The target was the transcriptional regulator DauR-like HTH domain-containing protein from Actinomycetes.

Target sequence: MAHSADASAAEFLTAVRPLAERIGASLVEAVEVTDADVPLVWRGTVVAGVRLGDASAEPRTDEGGLTGILAEVQREFDGPLDQLPRPEKQRAVRLLEEAGAFSYRKAVETVASALGVSRFTVYNYLNRDRR

Starting minibinder sequence: SNYESKDELIARGQRQVDAFMDRDDAGEINIDDVTTDESFLRVLLENMEVDPDTMQGFIYYLGGKDKEDVALVMQVYGEFVASQ

Structure prediction before any mutation:
């Protein structure tokens, strides 16, 4: 087979099943995937879906005071936050923390998007600033 | 472990991220190439041994049980393990 040296969809699903069990998610068959599920894809084909219980259904919020704090901090810089050099991105995170940005729900996700970095990077910047 | 609290699992994930960032400081990796959660996870997995507790910690680190975050971690982890 043209890709017999590569992993199969079954090997992919075998790898993810233990993790799904640990976090309380259900894997549903590809044919049973609904709009409420998130598809898992192997080589361009949906092979399963991820289904969470109702406890995962908290809606996102993209309104409120966080947007205002981002706008205020954005004005302290001469360009888009996602184009700043790394030291300036670290400074932006410090200013956002001082302004109370990280008390908002989804703050890390929103800040990461604004800076063009991962959420992991934002958490790292927060920890280093606290030292 | 039999059971770690949510905060302990987050701390486990955070320690792995800190170790990864230290390697960027040492010039062993280039964090400038990893601008998304997906790309960060892919490079992280290539550079560390991970267990299910650490992967659960990453899901909590991303903000809990949002189904898109869970699926992201599962997708990246499954592809990594299947390709080994």
């Amino acid at each position: 087979m043209a890709h017999s040296a590569d992993a199969s969809a079954a090997e992919f699903l075998t790898a993810v099943r233990p993790l799904a069990e640990r976090i309380g998610a259900s894997l549903v068959e590809a044919v049973e995937v609904t709009d409420a599920d998130v598809p898992l894809v192997w080589r361009g084909t949906v092979v399963a879906g991820v289904r969470l219980g109702d406890a995962s259904a908290e809606p996102r919020t993209d309104e409120g005071g966080l947007t205002g704090i981002l706008a205020e901090v954005q004005r302290e810089f001469d360009g888009p936050l996602d184009q700043l050099p790394r030291p300036e991105k670290q400074r932006a995170v410090r200013l956002l923390e001082e302004a109370g940005a990280f008390s908002y729900r989804k703050a890390v996700e929103t800040v990461a998007s604004a800076l063009g970095v991962s959420r992991f990077t934002v958490y790292n910047y927060l920890n280093r600033d606290r030292r | 472990s039999n059971y770690e609290s949510k905060d302990e699992l987050i701390a486990r994930g955070q320690r792995q991220v800190d170790a990864f960032m230290d390697r960027d400081d040492a010039g062993e990796i280039n964090i400038d190439d990893v601008t998304t959660d997906e790309s960060f996870l892919r490079v992280l997995l290539e550079n560390m041994e991970v267990d299910p507790d650490t992967m659960q910690g990453f899901i909590y680190y991303l903000g809990g049980k949002d189904k898109e975050d869970v699926a992201l971690v599962m997708q990246v982890y499954g592809e990594f393990v299947a390709s080994q």

All structures and binding effects described here were computed, and would need testing by experiment.

## Design 1: P52L

P52L, in helix 3 of the starting binder, was predicted to strengthen binding. Proline had rested against the target's R22, while leucine kept that contact and also reached P18 and L19. The longer hydrophobic side chain probably covered this partly nonpolar stretch of target helix better. This design became the template, the best sequence so far, on which further substitutions were made.

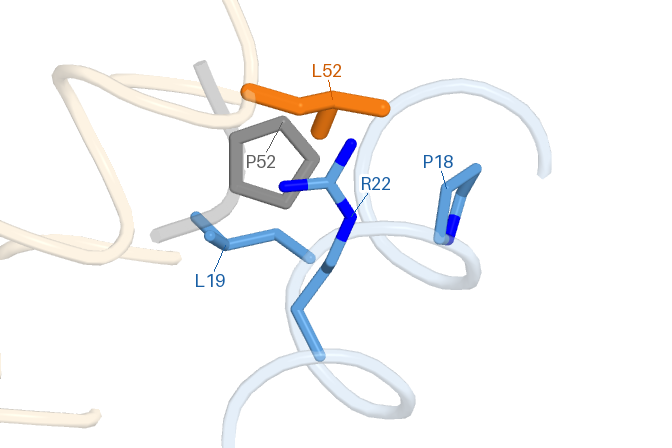
P52L beside target residues P18, L19 and R22, with the old side chain in gray, the new one in orange and the target's residues in blue. Dashes in these pictures mark polar contacts in a single prediction; the text counts only contacts that most of the models share.

## Design 2: M74L/Y77W

The helix 4 pair M74L/Y77W was predicted to strengthen binding over the template. Leucine retained methionine's contacts with target V16, A20 and V50 and added L19. Tryptophan lay against target L19, as tyrosine had, but also formed a hydrogen bond to the backbone of A15. Its indole offers both a broad nonpolar face and an NH donor, which may have suited this spot, although neither substitution could be credited alone. Both were carried into the new template.

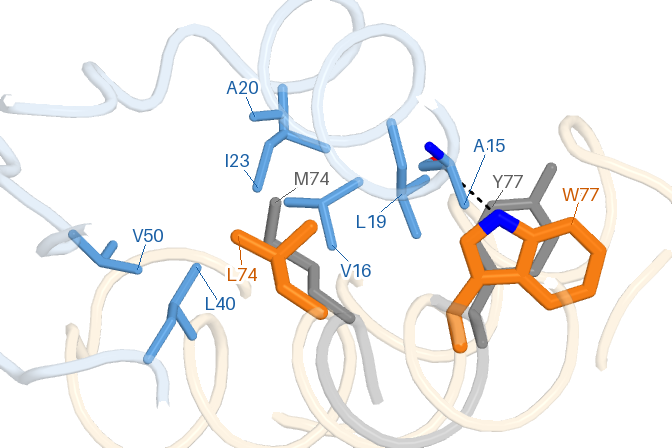
M74L/Y77W with target residues including A15, V16, L19, A20 and V50.

## Design 3: Q75L/W77V

Together, Q75L/W77V in helix 4 were predicted to weaken binding greatly. In the template, binder Q75 and W77 had hydrogen-bonded to the target backbone at V41 and A15, respectively. Leucine and valine side chains cannot make such bonds, which offered a possible explanation. The variant could not be placed reliably on the target, however, so its contacts were unknown. The template was retained.

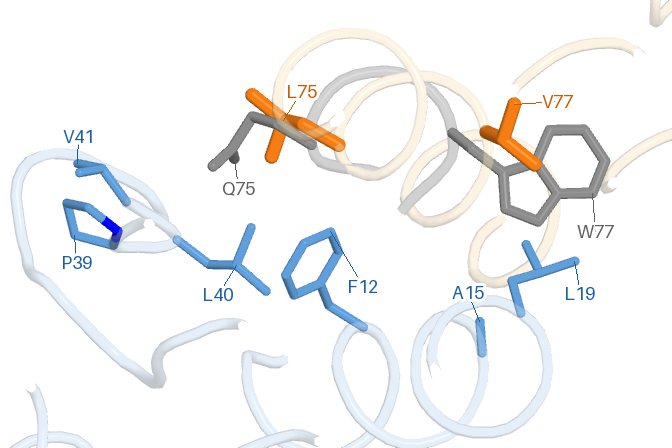
Q75L/W77V with target residues including F12, A15, L19 and V41.

## Design 4: K67V

K67V, in helix 4, left predicted binding about the same and was not adopted. Lysine had touched target A36, V38 and L52 and hydrogen-bonded to the A36 backbone. Valine gave up A36 and settled against V38, V50 and L52, so nonpolar packing may have offset the lost bond.

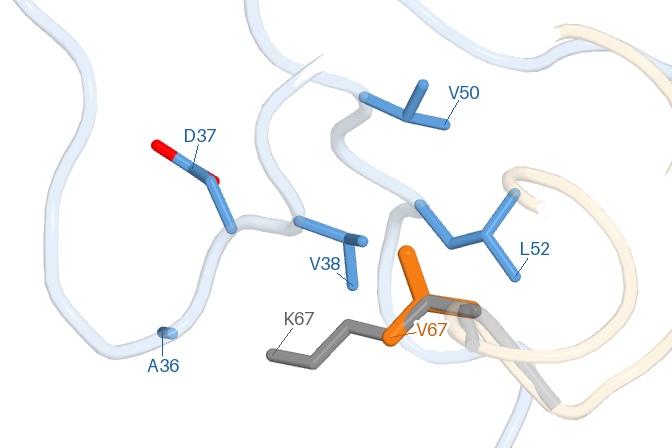
K67V among target residues A36, D37, V38, V50 and L52.

## Design 5: D66W/G78W

D66W/G78W, in a loop and helix 4 respectively, was predicted to weaken binding sharply and was discarded. Both original residues had only grazed the target. Binder W66 now met target P59, and W78 met target F12, A15 and W42, but distant contacts were lost, including the hydrogen bond from binder D18 to target N124. The added bulk may have disturbed the overall fit, though either tryptophan could have been responsible.

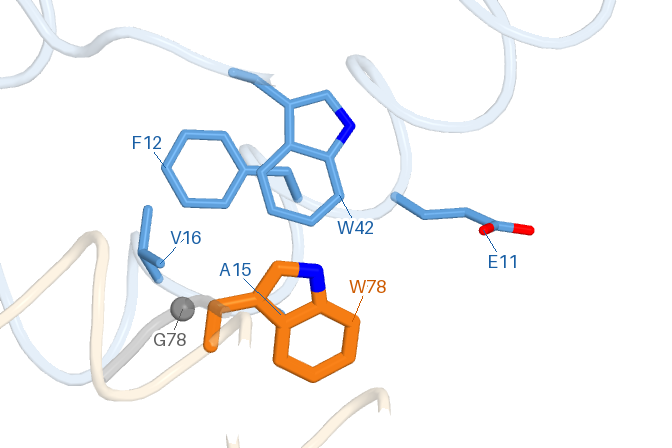
G78W with target residues E11, F12, A15, V16 and W42.

## Design 6: I31T/D69E

Combining a loop and a helix 4 substitution, I31T/D69E was predicted to weaken binding. Threonine hydrogen-bonded to target R86, which isoleucine had hardly reached, but binder D32 lost its salt bridge to that arginine. The longer E69 preserved aspartate's salt bridge to target R119 while approaching the negatively charged target E109. Either the lost bridge or charge repulsion could have contributed, and neither substitution was kept.

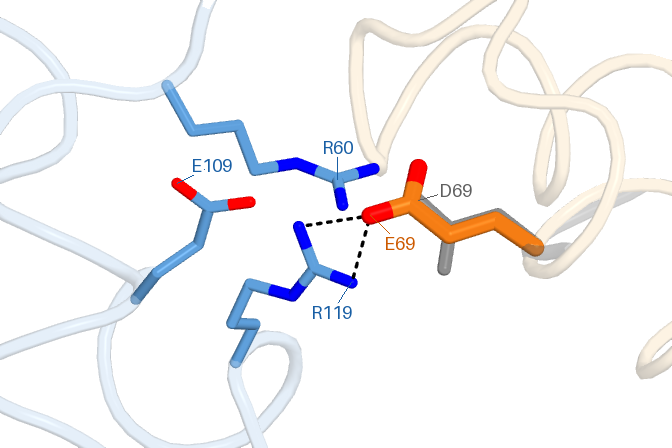
D69E near target residues R60, E109 and R119.

## Design 7: Q56E

Predicted binding was essentially unchanged by Q56E in helix 3. Glutamine's hydrogen bonds to the side chain and backbone of target R22 gave way to a salt bridge, while packing against R22 and I23 persisted. This looked like an even exchange of polar interactions, and the template kept glutamine.

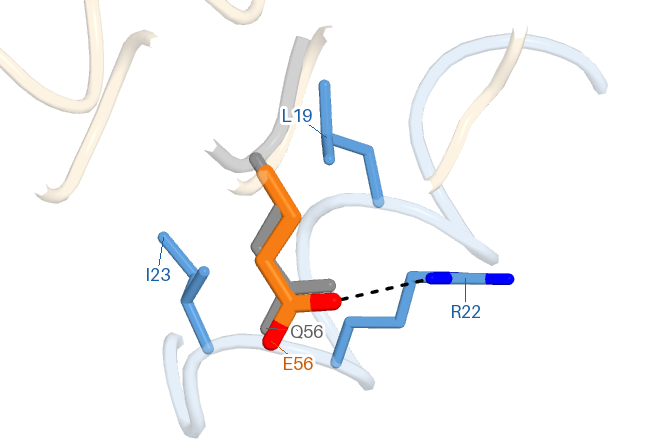
Q56E alongside target residues L19, R22 and I23.

## Design 8: I59M

The helix 3 substitution I59M was predicted to have little effect on binding. Isoleucine had contacted target L19 and I23, whereas methionine held only I23. The position apparently tolerated another hydrophobic side chain of similar size, but isoleucine stayed in the template.

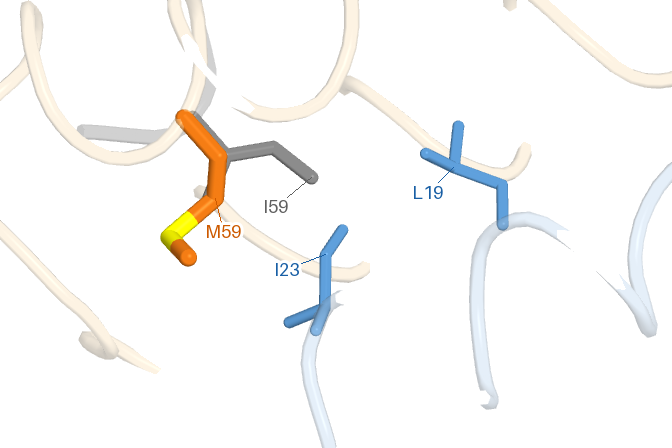
I59M next to target residues L19 and I23.

## Design 9: A71W

A71W, in helix 4, was predicted to weaken binding severely and was dropped. Alanine's methyl group had fitted against target V38 and V50. Tryptophan kept V38 and hydrogen-bonded to the P39 backbone but lost V50, and binder D37 and L41 no longer packed against target F120. The large ring probably lacked room where the helix lay close to the target's strands.

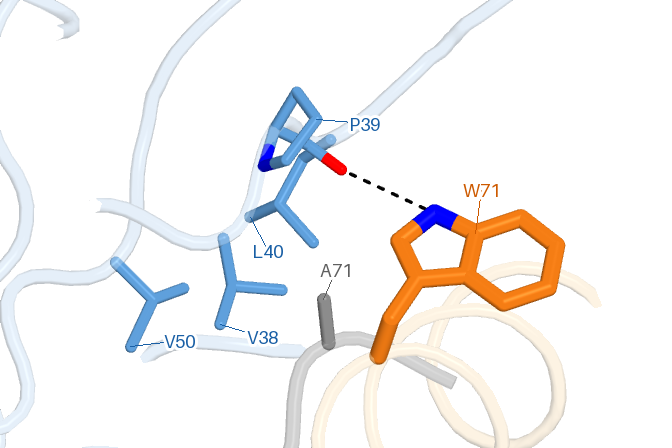
A71W with target residues V38, P39, L40 and V50.

## Design 10: L74G

With L74G in helix 4, binding was predicted to stay about level. Leucine had packed against target V16, L19, A20 and V50, while glycine scarcely met the surface. New contacts, such as binder V70 with target A20, may have compensated, but the contacts did not really explain why removing a whole side chain cost so little. The template retained leucine.

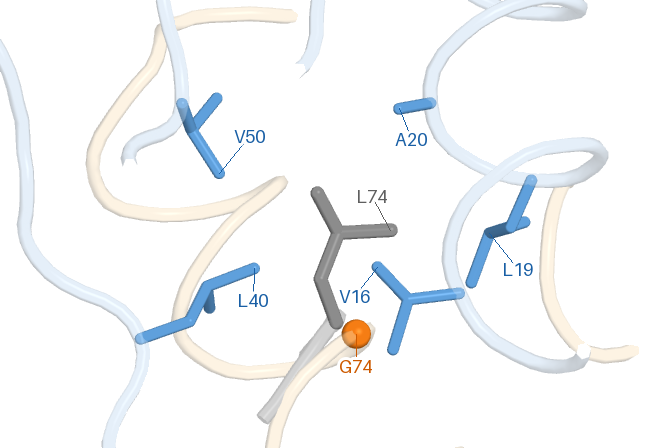
L74G amid target residues V16, L19, A20, L40 and V50.

## Design 11: T36L

The loop substitution T36L was predicted to weaken binding by a wide margin and was not carried forward. Threonine had merely brushed target S118, and leucine found no stable partner. The binder shifted, losing the hydrogen bond from its D18 to target N124 and the salt bridge from its D24 to target R86. Threonine often caps the start of a helix, so it may have supported the binder's own structure just before helix 2.

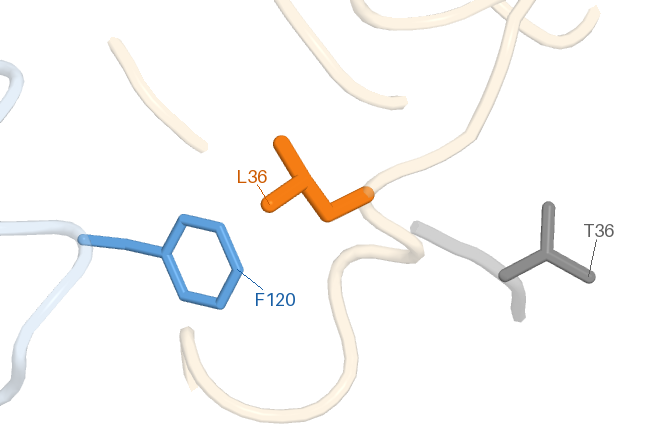
T36L and target residue F120, with the old binder laid onto the new pose.

## Design 12: K67L/E68W

Changing neighbors in helix 4, K67L/E68W was predicted to weaken binding. Leucine lost lysine's hydrogen bond to target A36 but spread across target D37, V38, V50, R51 and L52. Tryptophan touched target V38, as glutamate had. Since K67V had lost the same bond without a predicted penalty, the contacts gave no clear cause, and the two effects could not be separated. The template stood.

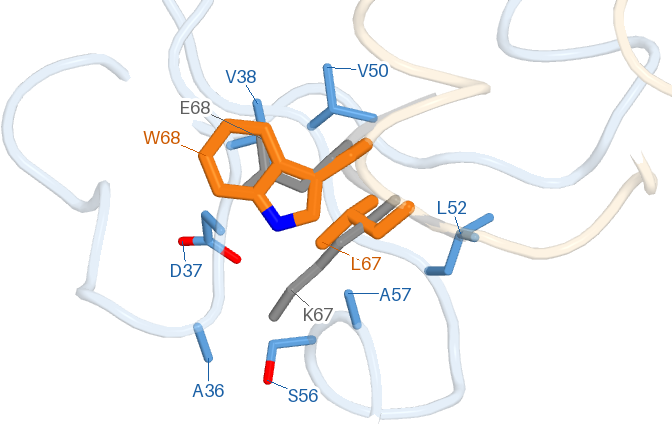
K67L/E68W with target residues including A36, D37, V38, V50 and L52.

## Design 13: D37Y

In binder helix 2, D37Y was predicted to weaken binding. Aspartate had formed a salt bridge with target R119, hydrogen-bonded to its backbone and packed against R119 and F120. Tyrosine lay against target R119 and Y123 without either polar interaction, and binder D25 lost its salt bridge to target R128. A compact, negative side chain seemed better matched to this site, and aspartate remained.

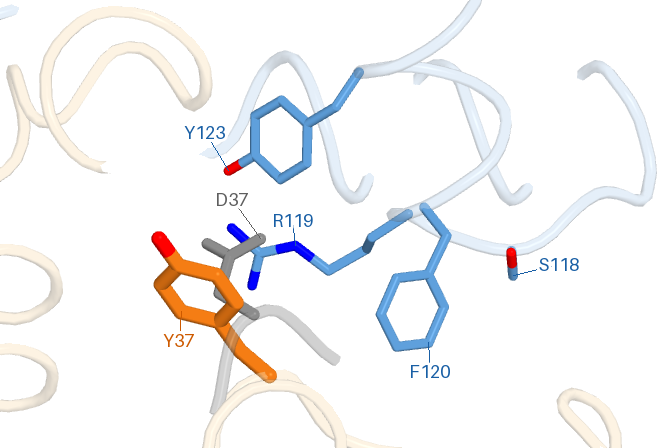
D37Y beside target residues S118, R119, F120 and Y123.

## Design 14: L52D/Q75N

L52D/Q75N, spanning helices 3 and 4, was predicted to weaken binding drastically and was set aside. Aspartate still touched target R22 but lost leucine's contact with L19. Asparagine preserved glutamine's contact with target F12 and its bond to the V41 backbone, while binder W77 lost its bond to target A15. A charge beside the nonpolar L19 was a plausible cost, though shortening residue 75 may also have mattered.

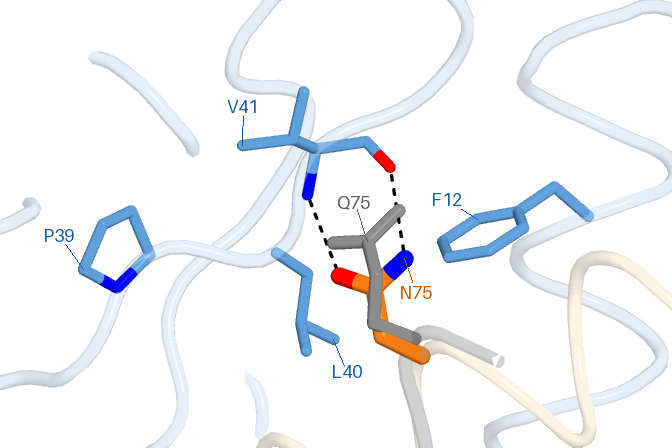
Q75N with target residues F12, P39, L40 and V41.

## Design 15: M21Q

M21Q, in helix 1, was predicted to weaken binding, so methionine stayed. Both side chains rested against target N124, and binder T35 even gained a backbone hydrogen bond with target S118, leaving the result unexplained by contacts. One possibility was that a polar amide cost more to remove from water than methionine did.

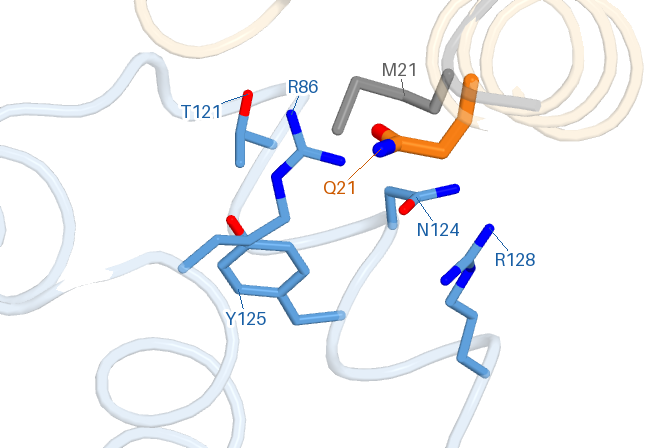
M21Q near target residues including T121, N124, Y125 and R128.

## Design 16: Q56K

Q56K in helix 3 was predicted neither to strengthen nor to weaken binding appreciably, and was not kept. Lysine lost glutamine's hydrogen bond to the side chain of target R22 but maintained the backbone bond and the packing against R22 and I23. With glutamate also tolerated, charge appeared to matter little here.

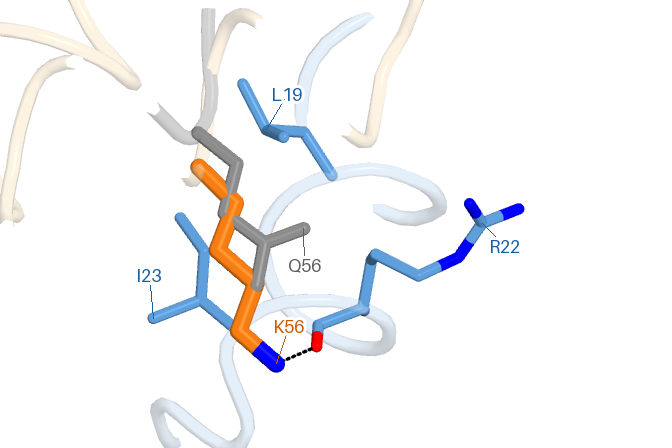
Q56K alongside target residues L19, R22 and I23.

## Design 17: Y61M

The helix 3 substitution Y61M was predicted to strengthen binding. Methionine preserved tyrosine's packing against target F120 and Y123, and its backbone gained a hydrogen bond to Y123. Binder Q14 also came to rest against target Y123 and N127, bonding to the Y123 backbone. The slimmer, more flexible side chain may have let the binder settle closer around these aromatic rings. This design became the template.

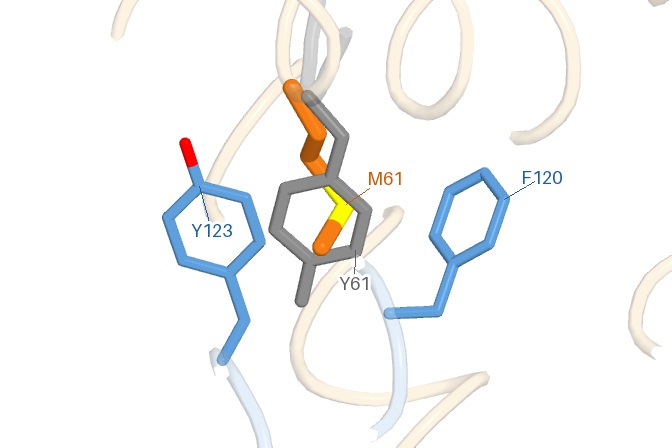
Y61M with target residues F120 and Y123.

## Design 18: K67W

K67W, in helix 4, was predicted to weaken binding greatly and was rejected. Tryptophan lost lysine's bond to target A36, kept target V38 and L52, and reached I23, V50 and R105. The binder moved, however, and its Q14 lost its hold on target Y123 and N127. With valine tolerated and leucine part of a pair predicted to weaken binding, hydrophobic bulk seemed a likelier problem than the missing bond.

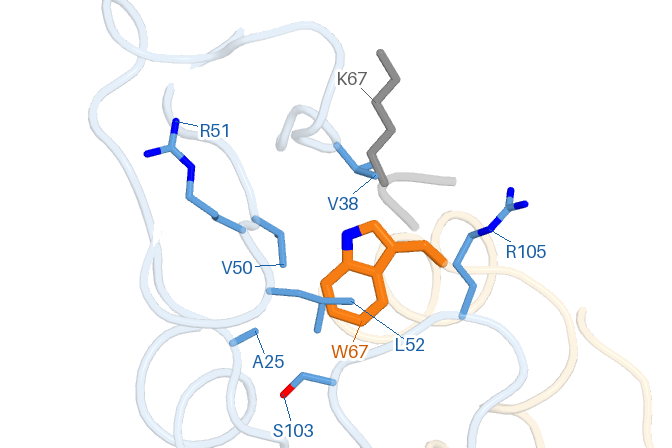
K67W with target residues including V38, V50, L52 and R105, with the old binder laid onto the new pose.

## Design 19: D66I

The loop substitution D66I made little difference to predicted binding and was not adopted. Aspartate had only skimmed target L52, and isoleucine was similarly marginal against target L52 and A57. The position probably lay too near the edge of the interface for this exchange to matter.

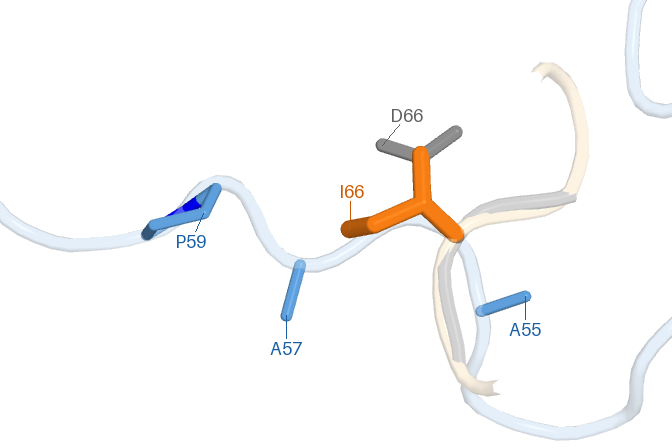
D66I near target residues A55, A57 and P59.

## What the predictions favored

The best overall was design 17, which carried P52L/Y61M/M74L/Y77W and was predicted to bind far more strongly than the starting binder.

Final sequence: SNYESKDELIARGQRQVDAFMDRDDAGEINIDDVTTDESFLRVLLENMEVDLDTMQGFIYMLGGKDKEDVALVLQVWGEFVASQ

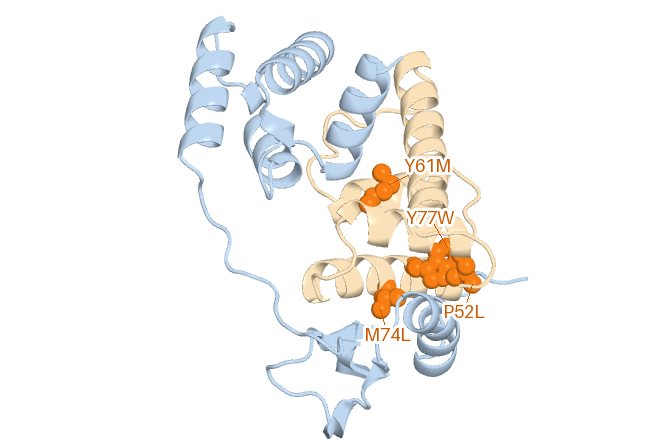
The whole final complex, with the target in pale blue, the binder in pale orange and side chains that differ from the start as orange spheres.

Along the target helix bearing A15, L19 and I23, the predictions favored hydrophobic coverage: leucine at binder position 52, isoleucine or methionine at 59, and tryptophan at 77 together with leucine at 74, although glycine was tolerated at 74. Against the neighboring target strands, they favored a small residue at binder position 71 and lysine or valine at 67. Binder Q75, bonded to the backbone of target V41, seemed worth preserving, though it was never changed alone.

Around target R119, F120, Y123 and N124, the predictions favored aspartate at binder position 37, methionine at 21 and 61, and threonine in the loop at 36. Acidic binder residues also matched the target's arginines in the modelled complex, with D37 and D69 facing R119, and D24, D25 and D32 facing R86. Binder position 56 accepted either charge, and 66 accepted isoleucine.

The predictions argued against tryptophan at binder positions 67 and 71, the paired tryptophans at 66 and 78, and leucine at 36. Less certainly, because the substitutions came in pairs, they argued against bringing negative charge near target L19 or E109. Overall, they favored side chains that covered nonpolar patches while leaving the binder's placement and its main polar contacts intact.